Substitutions in an antibody Fv against an Agrobacterium DUF2195 protein

Target, the DUF2195 domain-containing protein from Agrobacterium: MSRCRLGQMLFLLTLGSSSPSFAQTANSGSRNIQAAIMLDEVAAPVLGTAMCRVNEECDVISNAEPRIKLSITLNQQDGELGTMVIECSADCSFVSGRSRVSLQNQRSFEIFDGAERGEIKLVLKPRRKIGDVFLIVR

Starting Fv, numbered sequentially along each chain: VH: QVQLVQSGAEVKKPGASVKVSCKAFGYISSLLVIHWVRQAPGQGLEWVGWILFDLGLTRYAQKFQGRVTMTRDTSISTAYMELSRLRSDDTAVYYCAREGNSGSGALDSWGQGTMVTVSS VL: DIQMTQSPSSVSASVGDRVTIACQASQYINSFLNWYQQRPGKAPQLLIYAASSLHSGVPSRFSGSGSGTDFTLTINSLQPEDFATYYCQQSYSKPLTFGGGTKLEIK

Here is the predicted structure of the unmutated complex.
Amino acid sequence: MSRCRLGQMLFLLTLGSSSPSFAQTANSGSRNIQAAIMLDEVAAPVLGTAMCRVNEECDVISNAEPRIKLSITLNQQDGELGTMVIECSADCSFVSGRSRVSLQNQRSFEIFDGAERGEIKLVLKPRRKIGDVFLIVR
Amino acid sequence: QVQLVQSGAEVKKPGASVKVSCKAFGYISSLLVIHWVRQAPGQGLEWVGWILFDLGLTRYAQKFQGRVTMTRDTSISTAYMELSRLRSDDTAVYYCAREGNSGSGALDSWGQGTMVTVSS
Amino acid sequence: DIQMTQSPSSVSASVGDRVTIACQASQYINSFLNWYQQRPGKAPQLLIYAASSLHSGVPSRFSGSGSGTDFTLTINSLQPEDFATYYCQQSYSKPLTFGGGTKLEIK
């Protein structure tokens, strides 16, 4: 499984492409999604890009080291609504304590060490922030 | 392929500031992360920091925190590194370099370098 | 900071030789180790990323190995254009740090 999506994709940034967007997919629920994961203790951001279709799980980042996978499922044609899932070698979560978040209009997400599991409440052991996810939806 | 072209050599006095530019040319299909790395004459390479070009987010080596500022102008695809309160030991070639998409943090495209000389 | 120690600091070799350069990290860096070649007066160029992956366009006579703290760059059948300085670099934790370099000289 590729760790990075091939960045050379003609569809949304097709300089010199004369093909109109009416063709198969320019406007039929495909969006170019770019992501950066910045882990506080890792020196360089983990980057990825993908052309994501509506109602399809789309791996925007699939990185082996550090092991991080970021997947997005778009729910609407314009790509403003959907869900994002993060997986880390050690469990990780968004601010809610879950590894899944609704995208809505948010494009910046904090990541924490550990994930909420069932009904266990960790009120006396706060999760440590380990980084951020940033998205650009084109 | 992305090509990085830097501004020309600079001569500065101690206490001054220098601002080096790095213009990116070519197709970029992912987020652009520009690192700055310097090399004193006859010496090895030293990382200064990076800027996530699209969002303007930065990280600096602790050694330079408080003296370095990295910015960008998205309209002309140009990143900048400004180093203030220059000292003679800041004399170096300053490189900008693009982070590749492998997730390894490797720098796969380098500018030609900008010599900054700090002398009284 | 993670210190990167390269050895040897210089080596003399002939065209056709096999050369091995070592790089040791002061602490565990997994496979976040990259190798660069720098010819005199030029910017560094990426050779190997993630310890062992060959960068696009780099000749197959270059190879990298290792993980954890001990890493090796090997150049098989040395060519005239390979005489340069080689740097290892860790990208595991901030700040990114480079080895001191290994100068490869023609014998």
């Amino acid at each position: 499984m590729s760790r990075c999506r091939l960045g050379q994709m003609l569809f949304l940034l097709t300089l010199g492409s004369s093909s109109p967007s009416f063709a198969q997919t320019a406007n039929s629920g495909s969006r170019n999604i770019q992501a950066a994961i910045m882990l506080d203790e890792v020196a360089a951001p983990v980057l990825g890009t993908a052309m994501c279709r509506v109602n399809e799980e789309c791996d925007v980042i699939s990185n082996a080291e550090p092991r991080i996978k970021l997947s997005i499922t778009l729910n609407q044609q314009d790509g403003e609504l959907g869900t994002m899932v993060i997986e880390c070698s050690a469990d990780c979560s968004f601010v809610s304590g879950r590894s899944r978040v609704s995208l809505q209009n948010q494009r910046s997400f904090e990541i924490f060490d550990g994930a909420e599991r069932g009904e266990i409440k960790l009120v006396l052991k706060p999760r440590r922030k380990i980084g951020d996810v940033f998205l650009i939806v084109r | 392929q992305v090509q990085l072209v830097q501004s020309g050599a600079e001569v500065k006095k101690p206490g001054a500031s220098v601002k080096v530019s790095c213009k990116a040319f070519g197709y970029i299909s992912s987020l652009l992360v520009i690192h700055w790395v310097r090399q004193a004459p006859g010496q090895g390479l030293e990382w200064v920091g990076w800027i996530l070009f699209d969002l303007g987010l930065t990280r600096y080596a602790q050694k330079f925190q408080g003296r370095v500022t990295m910015t960008r102008d998205t309209s002309i695809s140009t990143a900048y590194m400004e180093l203030s309160r220059l000292r003679s030991d800041d004399t170096a070639v300053y490189y900008c370099a693009r982070e590749g998409n492998s997730g390894s943090g490797a720098l796969d495209s380098w500018g030609q370098g900008t010599m900054v000389t700090v002398s009284s | 900071d993670i210190q990167m120690t390269q050895s040897p600091s210089s080596v003399s070799a002939s065209v056709g030789d096999r050369v091995t350069i070592a790089c040791q990290a002061s602490q565990y860096i997994n496979s976040f180790l990259n190798w660069y070649q720098q010819r005199p007066g030029k910017a560094p160029q990426l050779l190997i990323y993630a310890a062992s992956s060959l960068h696009s366009g780099v000749p197959s006579r270059f190879s990298g190995s290792g993980s954890g703290t001990d890493f090796t760059l090997t150049i098989n059948s040395l060519q005239p254009e390979d005489f340069a300085t080689y740097y290892c670099q860790q990208s595991y934790s901030k700040p990114l740090t480079f080895g001191g370099g290994t100068k490869l000289e023609i014998k």

All structures and outcomes here are computed predictions rather than measurements, and real binding may differ.

1. Q: What do heavy-chain S29T and light-chain K94Y do to the starting design? A: They are predicted to impair binding. Thr29, like serine, only grazes target Gln34 and Thr49. Tyr94 keeps lysine's packing against target Ala43, hydrogen-bonds to its backbone and reaches Val42. These added contacts do not explain the setback. The starting design remains the reference, the best so far, on which the next step builds.

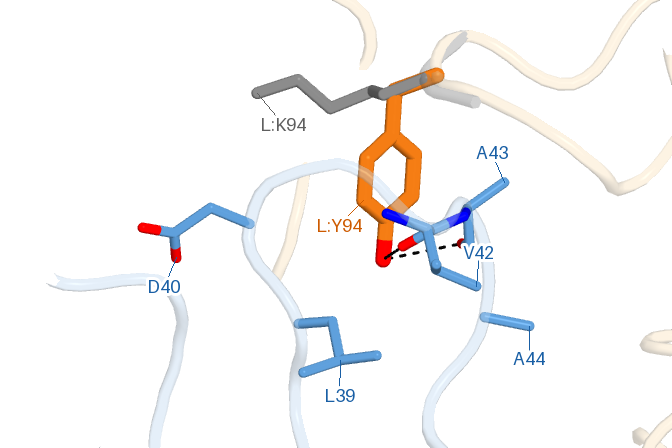
Light-chain K94Y beside target Leu39, Asp40 and Val42 to Ala44, with the old side chain gray, the new one orange and target residues blue. The close-ups each come from a single predicted structure, whose polar contacts are dashed; the description keeps to bonds found in a majority of the models.

2. Q: How do heavy-chain L55F and light-chain Y92L fare? A: The pair is predicted to improve binding. Leu55 rested on target Phe134 alone, whereas Phe55 spans Gln34 to Ala36 and Phe134 to Ile136, suggesting that a broad ring suits these largely nonpolar strands. Leu92 forms a backbone hydrogen bond with target Ala43, which tyrosine only brushed. Either substitution could be responsible, and both enter the reference.

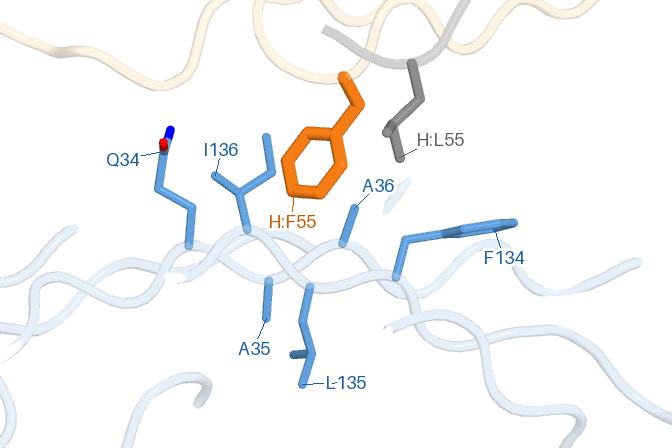
Heavy-chain L55F with target Gln34 to Ala36 and Phe134 to Ile136.

3. Q: What follows from heavy-chain S30A and light-chain L92F? A: This step is predicted to be neutral. Ala30 gives up a faint contact with target Gln34, and Phe92 skims target Ala43 without the backbone hydrogen bond. Neither interaction appears essential, and the reference stands.

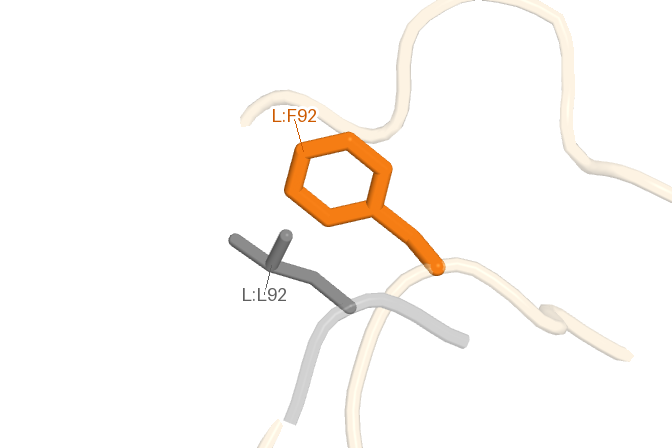
Light-chain L92F, with no target residue near enough to be drawn.

4. Q: What happens with heavy-chain L52N and D54S? A: They are predicted to be strongly deleterious and are dropped. In the reference, Leu52 lies against target Leu47 and Asp54 hydrogen-bonds to target Gln34. The variant cannot be placed reliably on the target, so its contacts are unknown. Putting polar asparagine against a hydrophobic surface is one plausible cost.

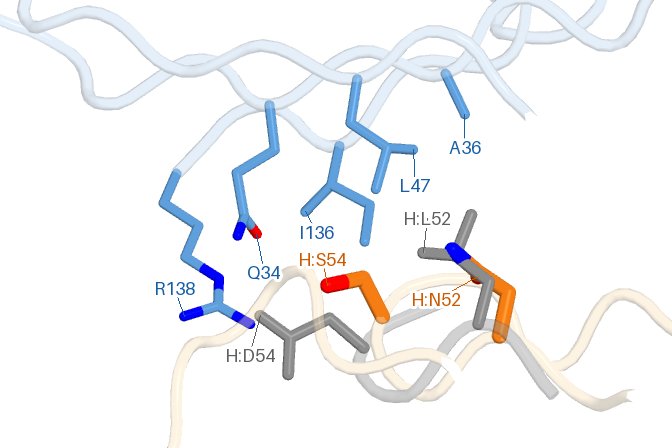
Heavy-chain L52N and D54S with target Gln34, Ala36, Leu47, Ile136 and Arg138.

5. Q: How does heavy-chain L31E with light-chain L96T compare? A: The combination is predicted to be beneficial. Glu31 retains leucine's packing against target Leu47 but not Gly48 or Thr49, and Thr96 eases away from target Ala43. New hydrogen bonds link the backbones of heavy-chain Ser30 and light-chain Lys94 to target Gln34 and Glu41, respectively, perhaps outweighing the lost packing. Both substitutions are carried forward.

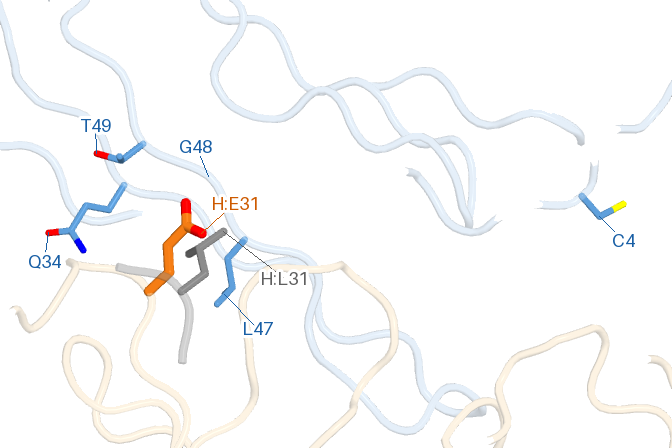
Heavy-chain L31E with target Gln34, Leu47, Gly48 and Thr49.

6. Q: What is the effect of heavy-chain D54Q and S104W? A: Predicted binding is about the same. Gln54 trades aspartate's hydrogen bond to target Gln34 for glancing contacts with Gln34, Ile136 and Arg138, so that bond seems dispensable. Neither serine nor tryptophan at 104 engages the target steadily. The reference is unchanged.

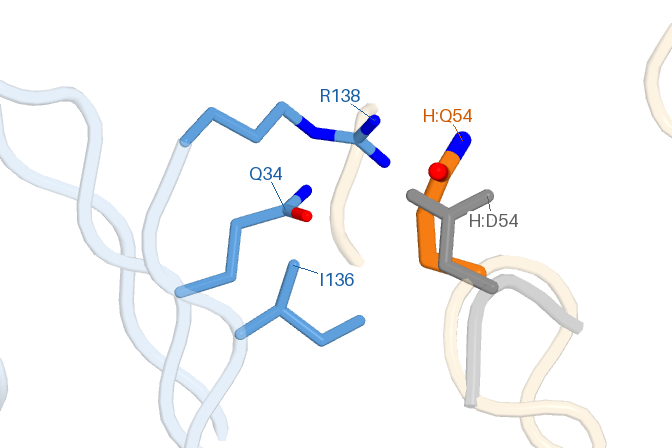
Heavy-chain D54Q with target Gln34, Ile136 and Arg138.

7. Q: What about heavy-chain D54M and L57I? A: They are predicted to impair binding severely and are not kept. Met54 loses the hydrogen bond to target Gln34, but so did the tolerated glutamine. Ile57 meets target Met38 and Phe134 just as leucine did. The contacts leave the large drop unexplained, though lost polarity at 54 or altered branching at 57 may matter.

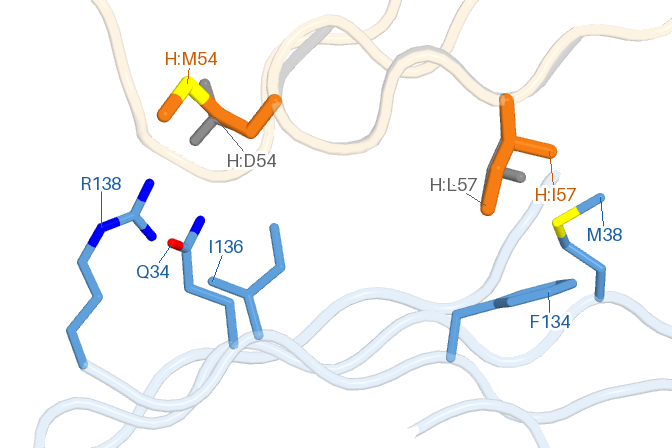
Heavy-chain D54M and L57I with target Gln34, Met38, Phe134, Ile136 and Arg138.

8. Q: What comes of heavy-chain D54F and F55I? A: This step is predicted to be highly deleterious. Phe54 loses the bond to target Gln34 and finds no stable contact, while Ile55 holds only target Ile136 from the patch that phenylalanine covered. A smaller, branched side chain probably cannot bridge the strands, although position 54 may share the blame. The reference stays.

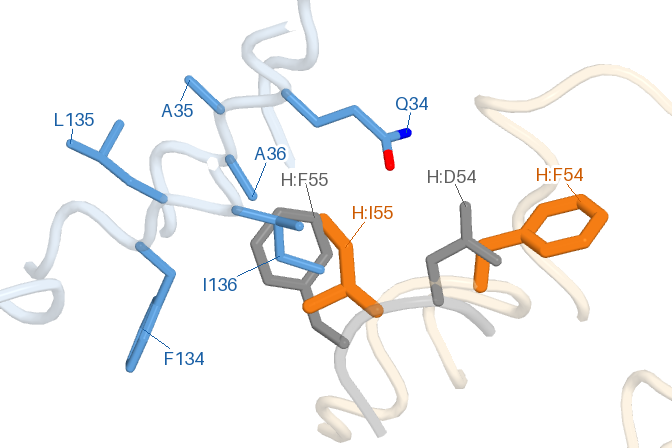
Heavy-chain D54F and F55I with target Gln34 to Ala36 and Phe134 to Ile136.

9. Q: How do heavy-chain E99L and light-chain S93Y perform? A: They are predicted to be neutral, and neither is adopted. Leu99, like glutamate, only brushes target Ala44 and Pro45. Tyr93 adds target Val42 to serine's marginal contacts with Glu41 and Ala43. Neither new side chain seems to bury much surface.

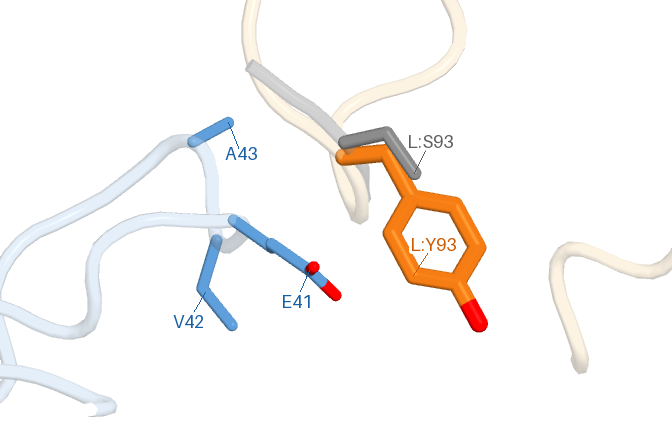
Light-chain S93Y with target Glu41, Val42 and Ala43.

10. Q: What do heavy-chain E99A and A106N do? A: Together they are predicted to improve binding. Ala99 withdraws from glutamate's faint contact with target Ala44 and Pro45, and position 106 has no lasting target contact before or after. Direct contacts do not account for the gain, which might come from a change in the third heavy-chain binding loop's shape. This variant becomes the reference.

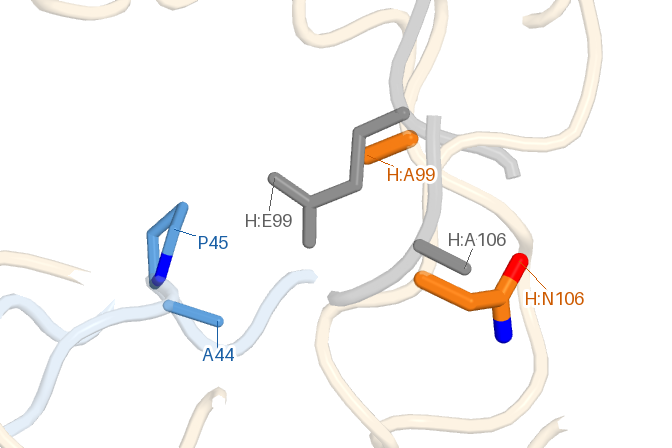
Heavy-chain E99A and A106N with target Ala44 and Pro45.

11. Q: What results from heavy-chain E31M and light-chain T96P? A: The substitutions are predicted to impair binding sharply and are discarded. In the current reference, Glu31 lies along target Leu47 and Gly48 and hydrogen-bonds to the backbone and side chain of Thr49. Met31 instead occupies the target patch around Ala36 and Phe134 in a shifted pose, and heavy-chain Ser30 and Asp54 lose their bonds to target Gln34. Pro96 sits more snugly against target Ala43 than threonine did. Glutamate may help set the pose, but proline's effect cannot be separated.

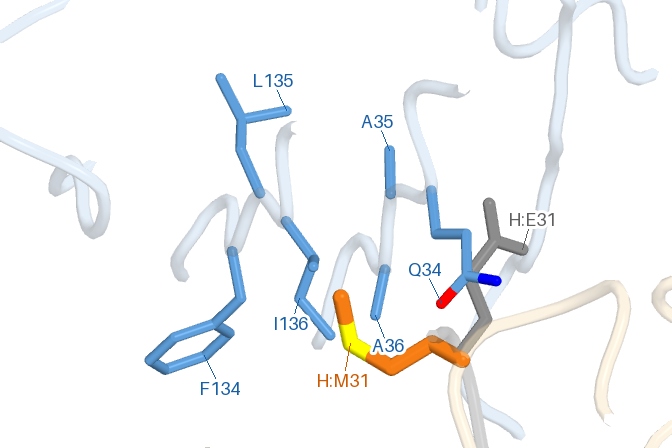
Heavy-chain E31M, with the old binder overlaid on the new pose, beside target Gln34 to Ala36 and Phe134 to Ile136.

12. Q: How do light-chain L92V and K94N compare? A: They are predicted to leave binding essentially unchanged. Both positions preserve their backbone hydrogen bonds, to target Ala43 and Glu41 respectively, as different side chains often can. Asn94 also bonds to the target Asp40 backbone and nestles against Glu41 and Val42, without evident benefit. The reference is retained.

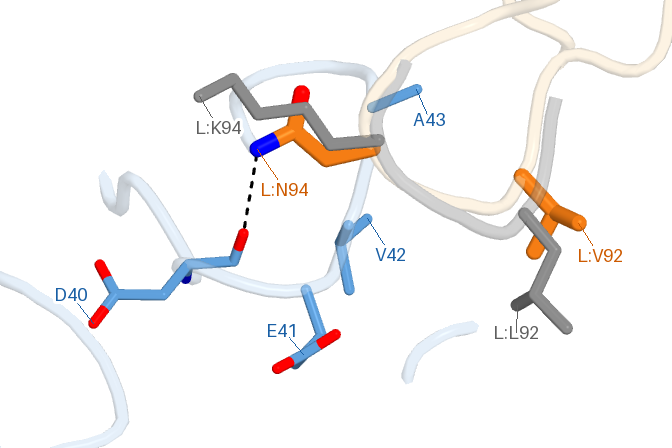
Light-chain L92V and K94N with target Asp40 to Ala43.

13. Q: What happens with heavy-chain L52F and light-chain S91D? A: The pair is predicted to be strongly deleterious and is set aside. Leu52 fits among target Met38, Pro45 and Leu47, whereas Phe52 keeps only Leu47 and picks up Ala36, suggesting that the ring fits poorly. Asp91 grazes target Ala43, where serine also brushed Ala44, and its charge near an acidic target loop could contribute.

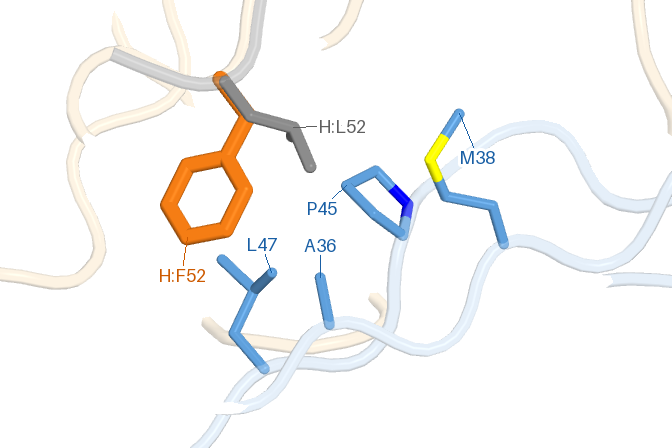
Heavy-chain L52F with target Ala36, Met38, Pro45 and Leu47.

14. Q: What do heavy-chain L52Y and light-chain L92I bring? A: They are predicted to impair binding greatly, so the reference holds. Tyr52 hydrogen-bonds to target Gln34 and contacts Ala36 and Leu47 but, like phenylalanine, abandons Met38 and Pro45. Ile92 keeps the backbone bond with target Ala43, making the ring at 52 the likelier cause.

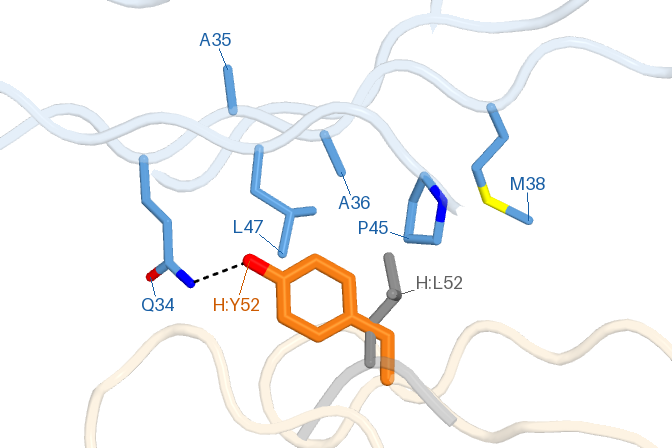
Heavy-chain L52Y with target Gln34 to Ala36, Met38, Pro45 and Leu47.

15. Q: What is the effect of light-chain F32D and K94T? A: This step is predicted to be neutral. Asp32 loses phenylalanine's contact with target Glu65. Thr94 maintains the backbone bond to target Glu41 and adds packing against Glu41 and Val42. Either these peripheral contacts matter little or the changes cancel. Neither substitution is kept.

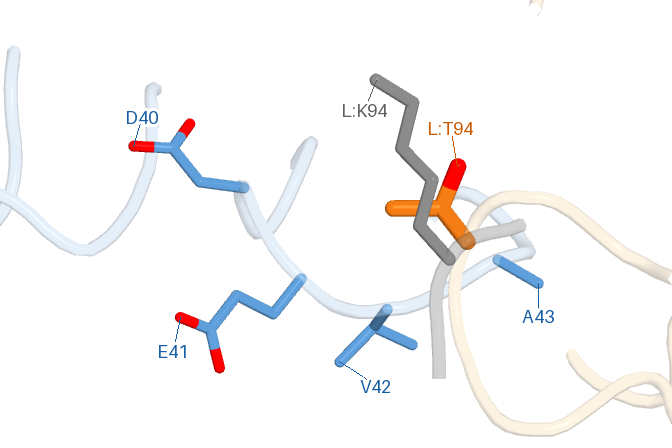
Light-chain K94T with target Asp40 to Ala43.

16. Q: How do heavy-chain D54F and F55Y fare? A: They are predicted to be deleterious, leaving the reference in place. Phe54 forfeits the bond to target Gln34 and merely skims Ile136. Tyr55 covers most of phenylalanine's patch, losing target Leu135 but hydrogen-bonding to the Ala35 backbone. The penalty is smaller than in step 8, which shares D54F, suggesting that a ring suits position 55 better than isoleucine, although the references differ.

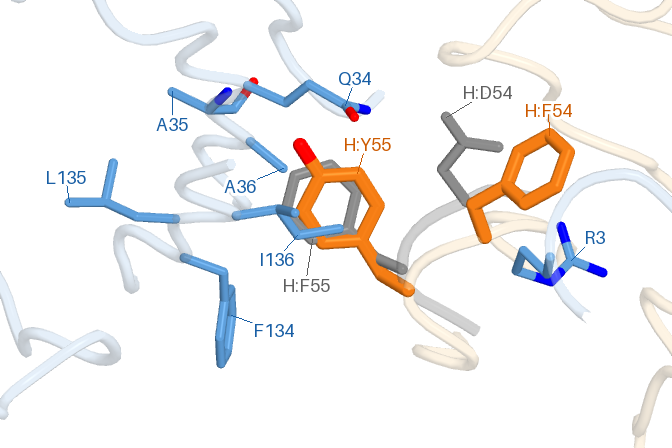
Heavy-chain D54F and F55Y with target Gln34 to Ala36 and Phe134 to Ile136.

The best design overall comes from step 10 and is predicted to bind far better than the start. It carries heavy-chain L31E, L55F, E99A and A106N with light-chain Y92L and L96T.

Final Fv: VH: QVQLVQSGAEVKKPGASVKVSCKAFGYISSELVIHWVRQAPGQGLEWVGWILFDFGLTRYAQKFQGRVTMTRDTSISTAYMELSRLRSDDTAVYYCARAGNSGSGNLDSWGQGTMVTVSS VL: DIQMTQSPSSVSASVGDRVTIACQASQYINSFLNWYQQRPGKAPQLLIYAASSLHSGVPSRFSGSGSGTDFTLTINSLQPEDFATYYCQQSLSKPTTFGGGTKLEIK

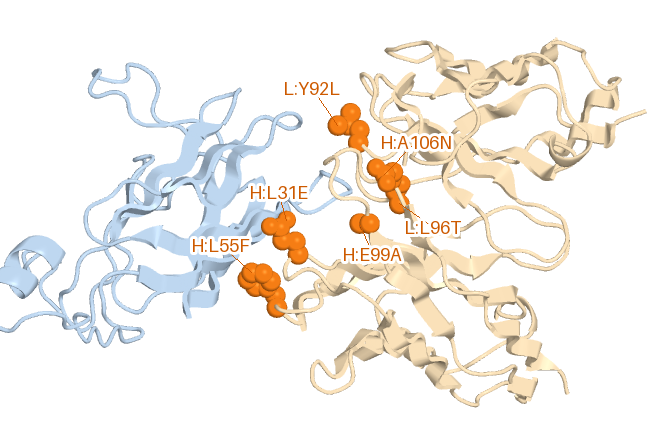
The whole final complex, with the target pale blue, the binder pale orange and side chains that differ from the start as orange spheres.

For this target, the predictions favor a hydrophobic heavy-chain center with polar edges, though paired substitutions make each preference an inference. The center has Phe55 across the target strands bearing Ala36 and Phe134, and Leu52 among target Met38, Pro45 and Leu47, supported by heavy-chain Trp50 and Leu57. Around it, they favor heavy-chain Glu31 bonding to target Thr49, aspartate or glutamine at heavy-chain 54 near target Gln34, and heavy-chain Ala99 with Asn106. Light-chain 92 and 94 hold target Ala43 and Glu41 through backbone bonds and accept several side chains. On the heavy chain, the predictions argue against rings or asparagine at 52, isoleucine at 55, large nonpolar residues at 54, and methionine at 31 when paired with light-chain Pro96.